# Nanobody mutations against YchJ

The target is UPF0225 protein YchJ from Methylophaga frappieri.

Target sequence: MATQLMRARYSAFTLGKIDFLLQTLHPDKRQPDDREHLETICATTTWLGLTILANTQQTDTASVEFVAFYDDSPLGQLHERSQFTYETGLWFYRDGLILPPVSLPRNAVCLCGSGLKFKRCHGR

Starting nanobody, numbered sequentially: QVQLQESGGGLVQPGGSLRLSCAASGSLVRSFIMGWYRQPPGKQREWVATISLKGELIYADSVKGRFAISRDNAKNTVYLQMNDLKPEDTAVYYCNAQLMDHKSWGQGTQVTVSS

Structure prediction before any mutation:
Amino acid sequence: MATQLMRARYSAFTLGKIDFLLQTLHPDKRQPDDREHLETICATTTWLGLTILANTQQTDTASVEFVAFYDDSPLGQLHERSQFTYETGLWFYRDGLILPPVSLPRNAVCLCGSGLKFKRCHGR
Amino acid sequence: QVQLQESGGGLVQPGGSLRLSCAASGSLVRSFIMGWYRQPPGKQREWVATISLKGELIYADSVKGRFAISRDNAKNTVYLQMNDLKPEDTAVYYCNAQLMDHKSWGQGTQVTVSS
Repeated sequence: MATQLMRARYSAFTLGKIDFLLQTLHPDKRQPDDREHLETICATTTWLGLTILANTQQTDTASVEFVAFYDDSPLGQLHERSQFTYETGLWFYRDGLILPPVSLPRNAVCLCGSGLKFKRCHGR
Repeated sequence: QVQLQESGGGLVQPGGSLRLSCAASGSLVRSFIMGWYRQPPGKQREWVATISLKGELIYADSVKGRFAISRDNAKNTVYLQMNDLKPEDTAVYYCNAQLMDHKSWGQGTQVTVSS
């Protein structure tokens, strides 16, 4: 399932599993500098959580909309609608469209695990 | 989505200095890992410098001590100050913005170091 691949790729970003990220990127989208790019992202970004907002799936294509949060002040987010293809028994990530930031409740508990409300932590 | 435009390249003598600029539009530079790369004649593009989301400055060994990356959030611009330039610094220099799987590249600016 494309959503399972999206979650697995997110985990790979958090754990620095570069080979997995390269293997699950569609061959048509690979570039010579992909390894260096992914190494930089994994070394310099602290991800705080992933939320899948929507998905649609056809026989051999899928769209997954998600928001991923990263540690920054104010809270960083990547809101993306990603495209996936199913080929030869495997799902591949192709590309995605970055979408405007989602609104977050100020009184919800902050994603950093501090125990503080968002408005008093990453939502100041 | 983020669009990048480099400027400031040119011809300079060995030992000289140049300041490259990377003006961004469509998004804020502070929201990306920003970097400079270069492609010497006949070689693959190579990493030069990075400024992380939290502002850490990281340099390739070949330019450490001579080059400085910086960010001006008010102008939405990233800079590369290049000092003590050598012929081996001759390359097209590219600005880069990265977040997760997303990469954006500028069109590049030529730096030529020769007598």

All structures and outcomes here are computed predictions, not laboratory measurements.

## I33L/L99F

Problem: Should I33L/L99F be avoided?

Solution: Yes, predicted binding drops, so the starting design remains the baseline. There, binder I33 in CDR1 rests on target I41, and L99 in CDR3 on target Y70 and L78. The variant has no reliable placement, and neither mutation can be blamed alone.

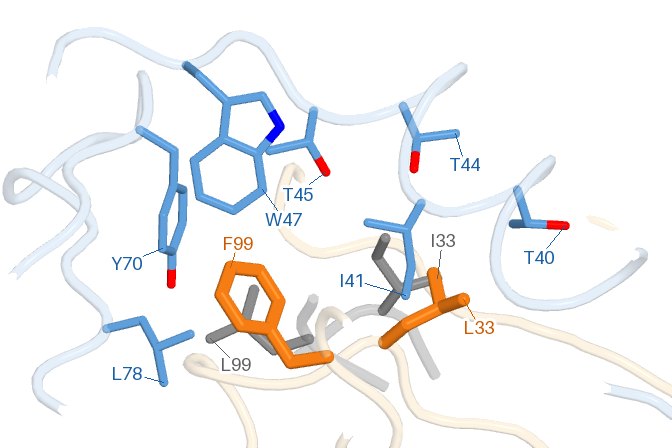
I33L/L99F near target I41, Y70 and L78, with old side chains gray, new ones orange and target residues blue. These views use one predicted model apiece and draw its polar contacts as dashes; the description keeps to bonds found in a majority of the models.

## L99F/K103R

Problem: Does L99F/K103R undermine what the baseline does well?

Solution: Yes, severely, in the prediction. Binder K103 in CDR3 normally forms salt bridges with target D33 and D34. Arginine keeps that charge, so bulk at either position may be responsible, but the new contacts are uncertain.

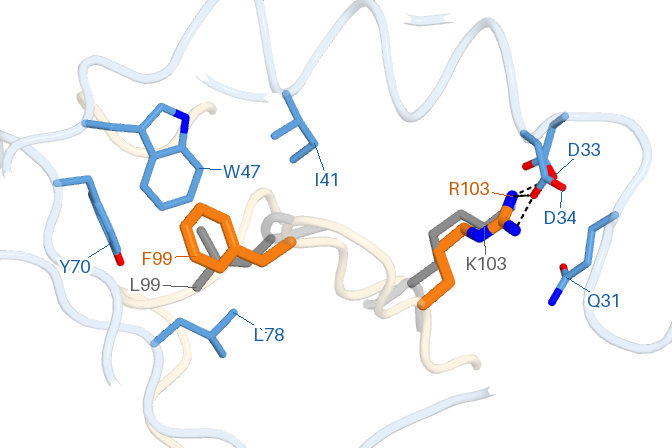
L99F/K103R near target D33, D34, Y70 and L78.

## M100V

Problem: Is M100V enhancing, neutral or detrimental for affinity?

Solution: Detrimental, as modelled. Binder M100 in CDR3 nestles among target F13, W47, F66 and L78. No dependable pose emerges for the variant, but short, branched valine probably fits this hydrophobic pocket less well than flexible methionine.

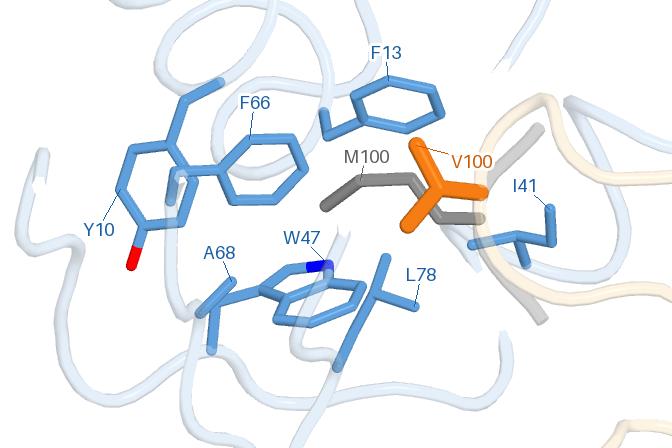
M100V near target F13, W47, F66 and L78.

## R30Q/D101F

Problem: Would R30Q/D101F strengthen the binder's grip?

Solution: No, the predicted grip weakens. Binder R30 in CDR1 pairs with target D72, and D101 in CDR3 with target R9. Uncharged replacements cannot form these salt bridges, a plausible cost, though the variant's placement is unresolved.

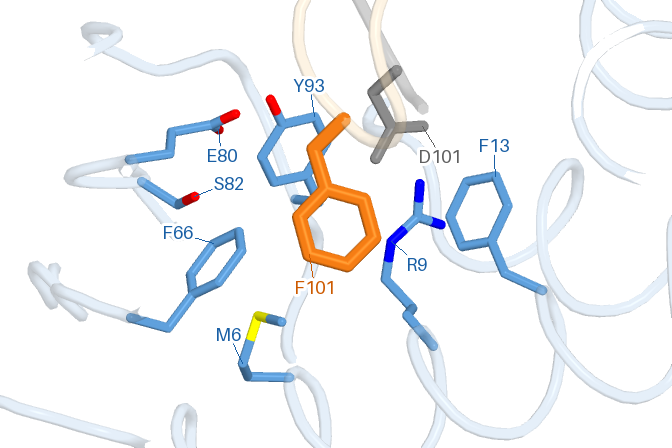
D101F near target R9, F13 and Y93.

## S31L/L99F

Problem: S31L/L99F: good idea or bad idea for binding?

Solution: Bad idea; expected binding falls. Binder S31 in CDR1 only grazes target Y70, which binder L99 lies against. Every variant carrying L99F has lacked a trustworthy pose, casting suspicion on phenylalanine without isolating it.

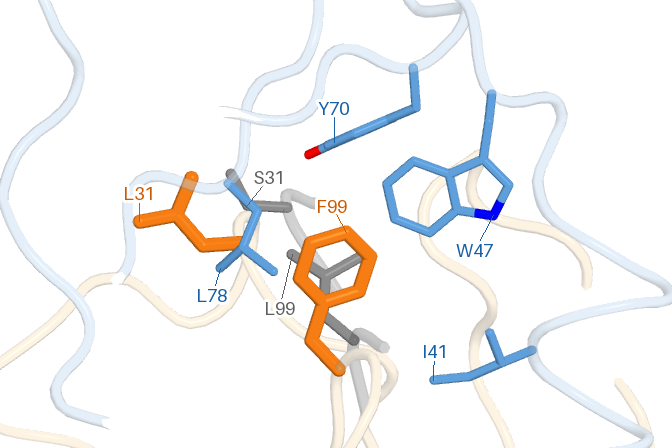
S31L/L99F near target W47, Y70 and L78.

## M100I/H102K

Problem: Should M100I/H102K be avoided?

Solution: Yes, predicted binding drops sharply. Binder H102 in CDR3 hydrogen-bonds to target E80 and touches target L78, G96 and I98. Losing its ring could hurt, as could branching at position 100; the modelled complex is too uncertain to tell.

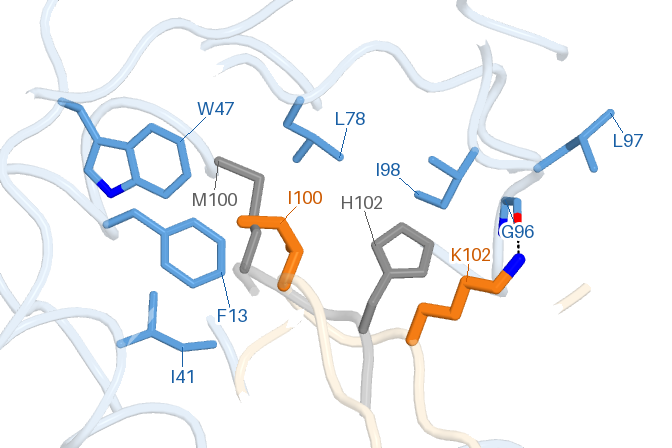
M100I/H102K near target F13, L78, G96 and I98.

## K54Y/M100Y

Problem: Does K54Y/M100Y undermine the baseline's strengths?

Solution: Yes, computed binding suffers greatly. Binder K54 in CDR2 gives up the charge that pairs with target D71, while a rigid ring replaces the pocket's methionine. Either may contribute, and no convincing pose emerges.

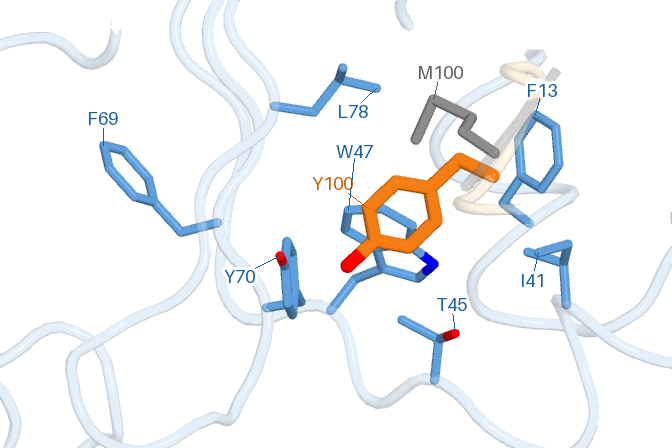
M100Y, laid onto the earlier design's pose, near target F13, W47 and L78.

## Q98L

Problem: Classify Q98L: enhancing, neutral or detrimental?

Solution: Enhancing, by prediction. Binder Q98 in CDR3 hydrogen-bonds to target H37. Leucine gives up that bond but stays against H37 and also reaches target I41, suggesting that this helix face favors nonpolar contact. Elsewhere, binder K103 settles against target Q31, and binder R30 loses its hydrogen bond to target S73's backbone. Q98L joins the baseline.

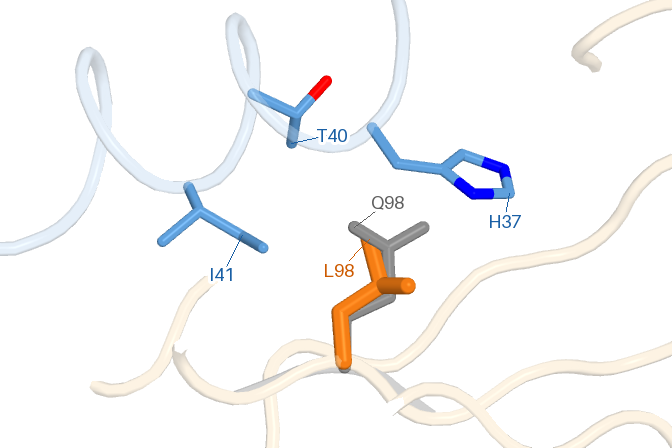
Q98L near target H37, T40 and I41.

## L99D

Problem: Would L99D tighten the binder's hold?

Solution: No, the modelled hold becomes far weaker. Binder L99 covers target Y70 and L78. The variant cannot be placed reliably, but burying a charge against those side chains is probably costly.

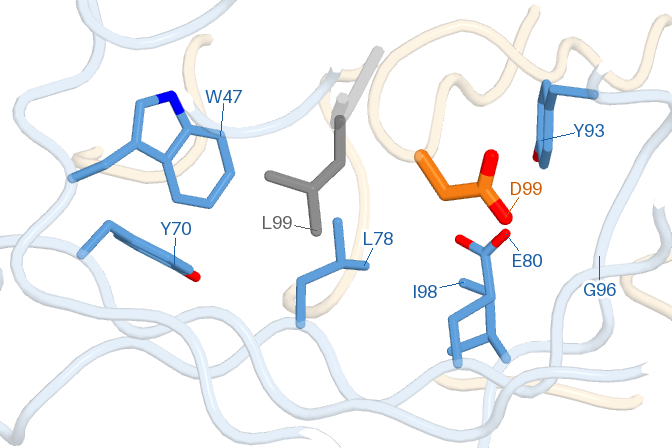
L99D near target W47, Y70 and L78.

## S52N

Problem: Is S52N a good or bad idea?

Solution: Bad; predicted binding declines. In CDR2, asparagine touches target T44 as serine does, and binder S31 even gains a backbone hydrogen bond with target Y70. These contacts do not explain the loss.

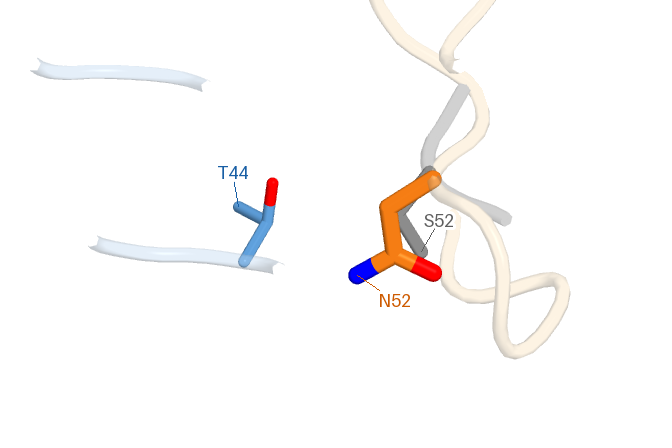
S52N beside target T44.

## S31Q/I33Y

Problem: Should S31Q/I33Y be avoided?

Solution: Yes, computed binding drops. Binder Q31 gains a backbone hydrogen bond with target Y70, and binder Y33 spreads beyond target I41 to T40 and T44. However, binder S52 loses touch with T44, perhaps crowded out by the tyrosine. Broader contact need not mean better fit.

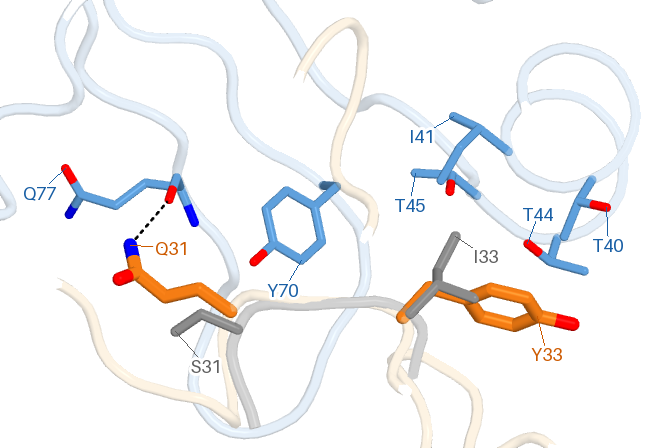
S31Q/I33Y near target T40, I41, T44 and Y70.

## E56R

Problem: Does E56R undermine what the baseline achieves?

Solution: No, it is predicted to build on it. Binder E56 in CDR2 has no persistent target contact, arginine merely brushes target A43, and binder K103 loses its salt bridge to target D33. Contacts leave the gain unexplained, although reversing the charge may suit this acid-rich site. E56R joins Q98L in the baseline.

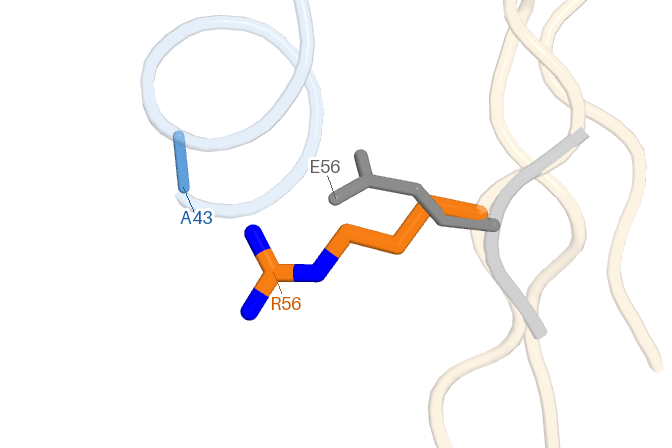
E56R beside target A43.

## M100Y/K103E

Problem: Is M100Y/K103E enhancing, neutral or detrimental?

Solution: Strongly detrimental to predicted affinity. Binder Y100 keeps methionine's pocket contacts and adds target Y10. Binder E103 hydrogen-bonds to target H37 but puts negative charge beside target D34, formerly lysine's partner. Binder D101 also loses its salt bridge to target R9 and sits near target E80. Repulsion plausibly contributes, though neither mutation is isolated.

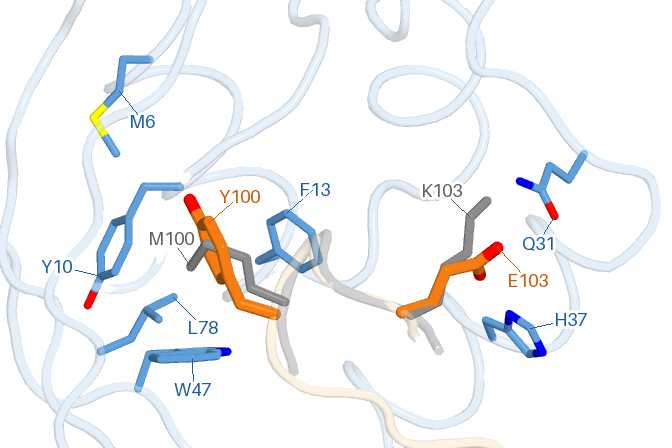
M100Y/K103E near target Y10, F13, Q31 and H37.

## L53W/L99I

Problem: Would L53W/L99I strengthen the grip?

Solution: Yes, predicted binding strengthens greatly. In CDR2, binder W53 keeps leucine's contact with target Y70, extends to target T45 and D72, and hydrogen-bonds to T45. Binder I99 adds target W47 to Y70 and L78. Target D72 trades its salt bridge with binder R30 for packing and a backbone hydrogen bond with binder K54. Binder L98 gains target T40, while binder Y37 loses target H37.

The broad indole and reshaped aliphatic side chain may fill the surface better. Their effects cannot be separated, and both enter the baseline.

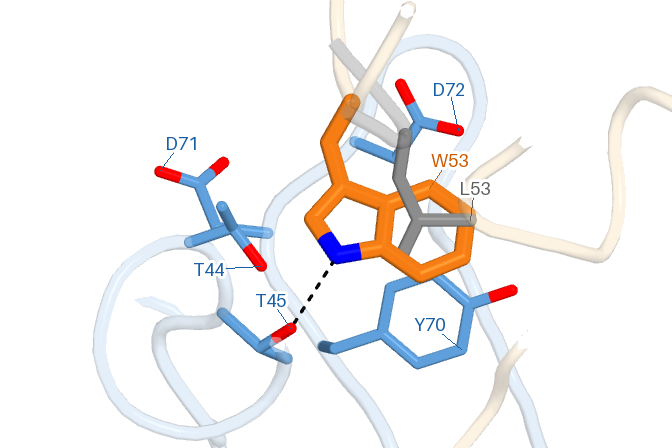
L53W near target T45, Y70 and D72.

## N96R

Problem: N96R: good idea or bad?

Solution: Neither; modelled binding holds steady, and the baseline stays. Binder N96 in CDR3 scarcely reaches target H37, whereas arginine lies against it and forms salt bridges with target D33 and E36. Binder R45 loses D33 and binder W105 loses H37, so gains and losses may cancel.

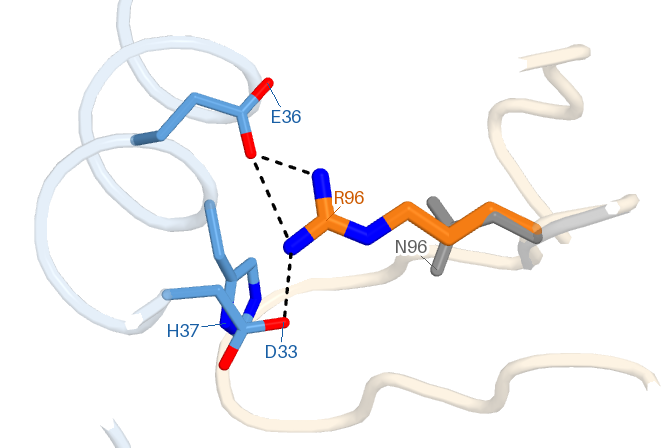
N96R near target D33, E36 and H37.

## I33V

Problem: Should I33V be avoided?

Solution: Not necessarily; it is predicted to be neutral. The smaller valine keeps target I41 but lets go of target T44, suggesting that this extra reach matters little. The baseline retains I33.

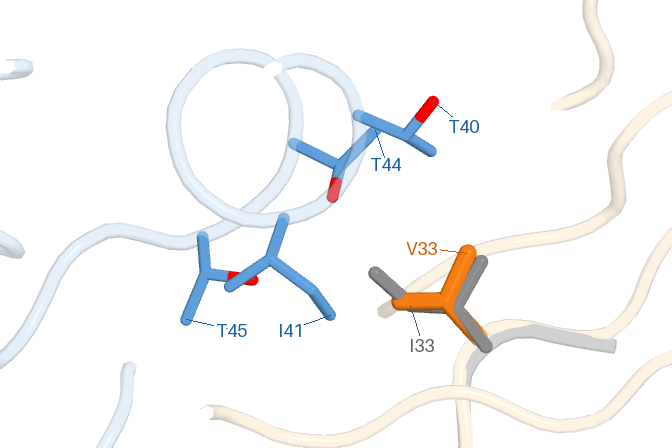
I33V near target I41 and T44.

## S31R

Problem: Does S31R undermine the baseline?

Solution: No, expected binding keeps pace. Where serine skims target Y70, arginine hydrogen-bonds to the backbone of target L99 and touches target P101. Restraining a long, flexible side chain may offset those gains. S31R is not carried forward.

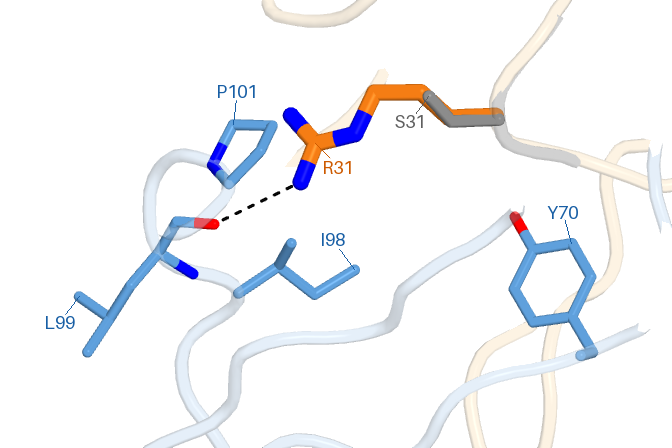
S31R near target Y70, L99 and P101.

## What the target wants

The best design carries L53W/E56R/Q98L/L99I and is predicted to bind far better than the start, with a confidently modelled interface.

Final sequence: QVQLQESGGGLVQPGGSLRLSCAASGSLVRSFIMGWYRQPPGKQREWVATISWKGRLIYADSVKGRFAISRDNAKNTVYLQMNDLKPEDTAVYYCNALIMDHKSWGQGTQVTVSS

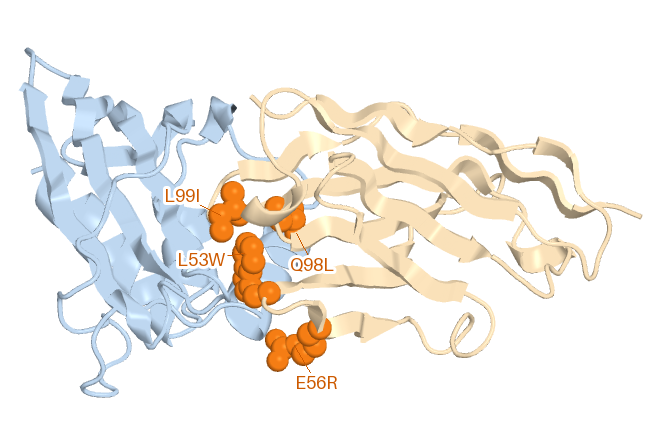
The final complex, with the target pale blue, the binder pale orange and side chains that differ from the start as orange spheres.

The predictions favor a hydrophobic CDR3 center: leucine at 98 against target H37, T40 and I41, an aliphatic residue at 99 against target Y70 and L78, and methionine at 100 among target F13, W47, F66 and L78. In CDR2 they favor tryptophan at 53, tested only alongside I99, small serine at 52, and arginine over glutamate at 56.

Around that center, the favored design keeps complementary polar pairs: binder K54 with target D71, D101 with target R9, H102 with target E80, and K103 with target D33 and D34. These binder positions change only in double mutants, so their individual importance is inferred.

The predictions argue against aspartate at 99, valine at 100 and asparagine at 52. Paired mutations also cast doubt on phenylalanine at 99, isoleucine or tyrosine at 100, and negative charge at 103. Extra arginine contacts from 31 or 96 bring no clear predicted benefit.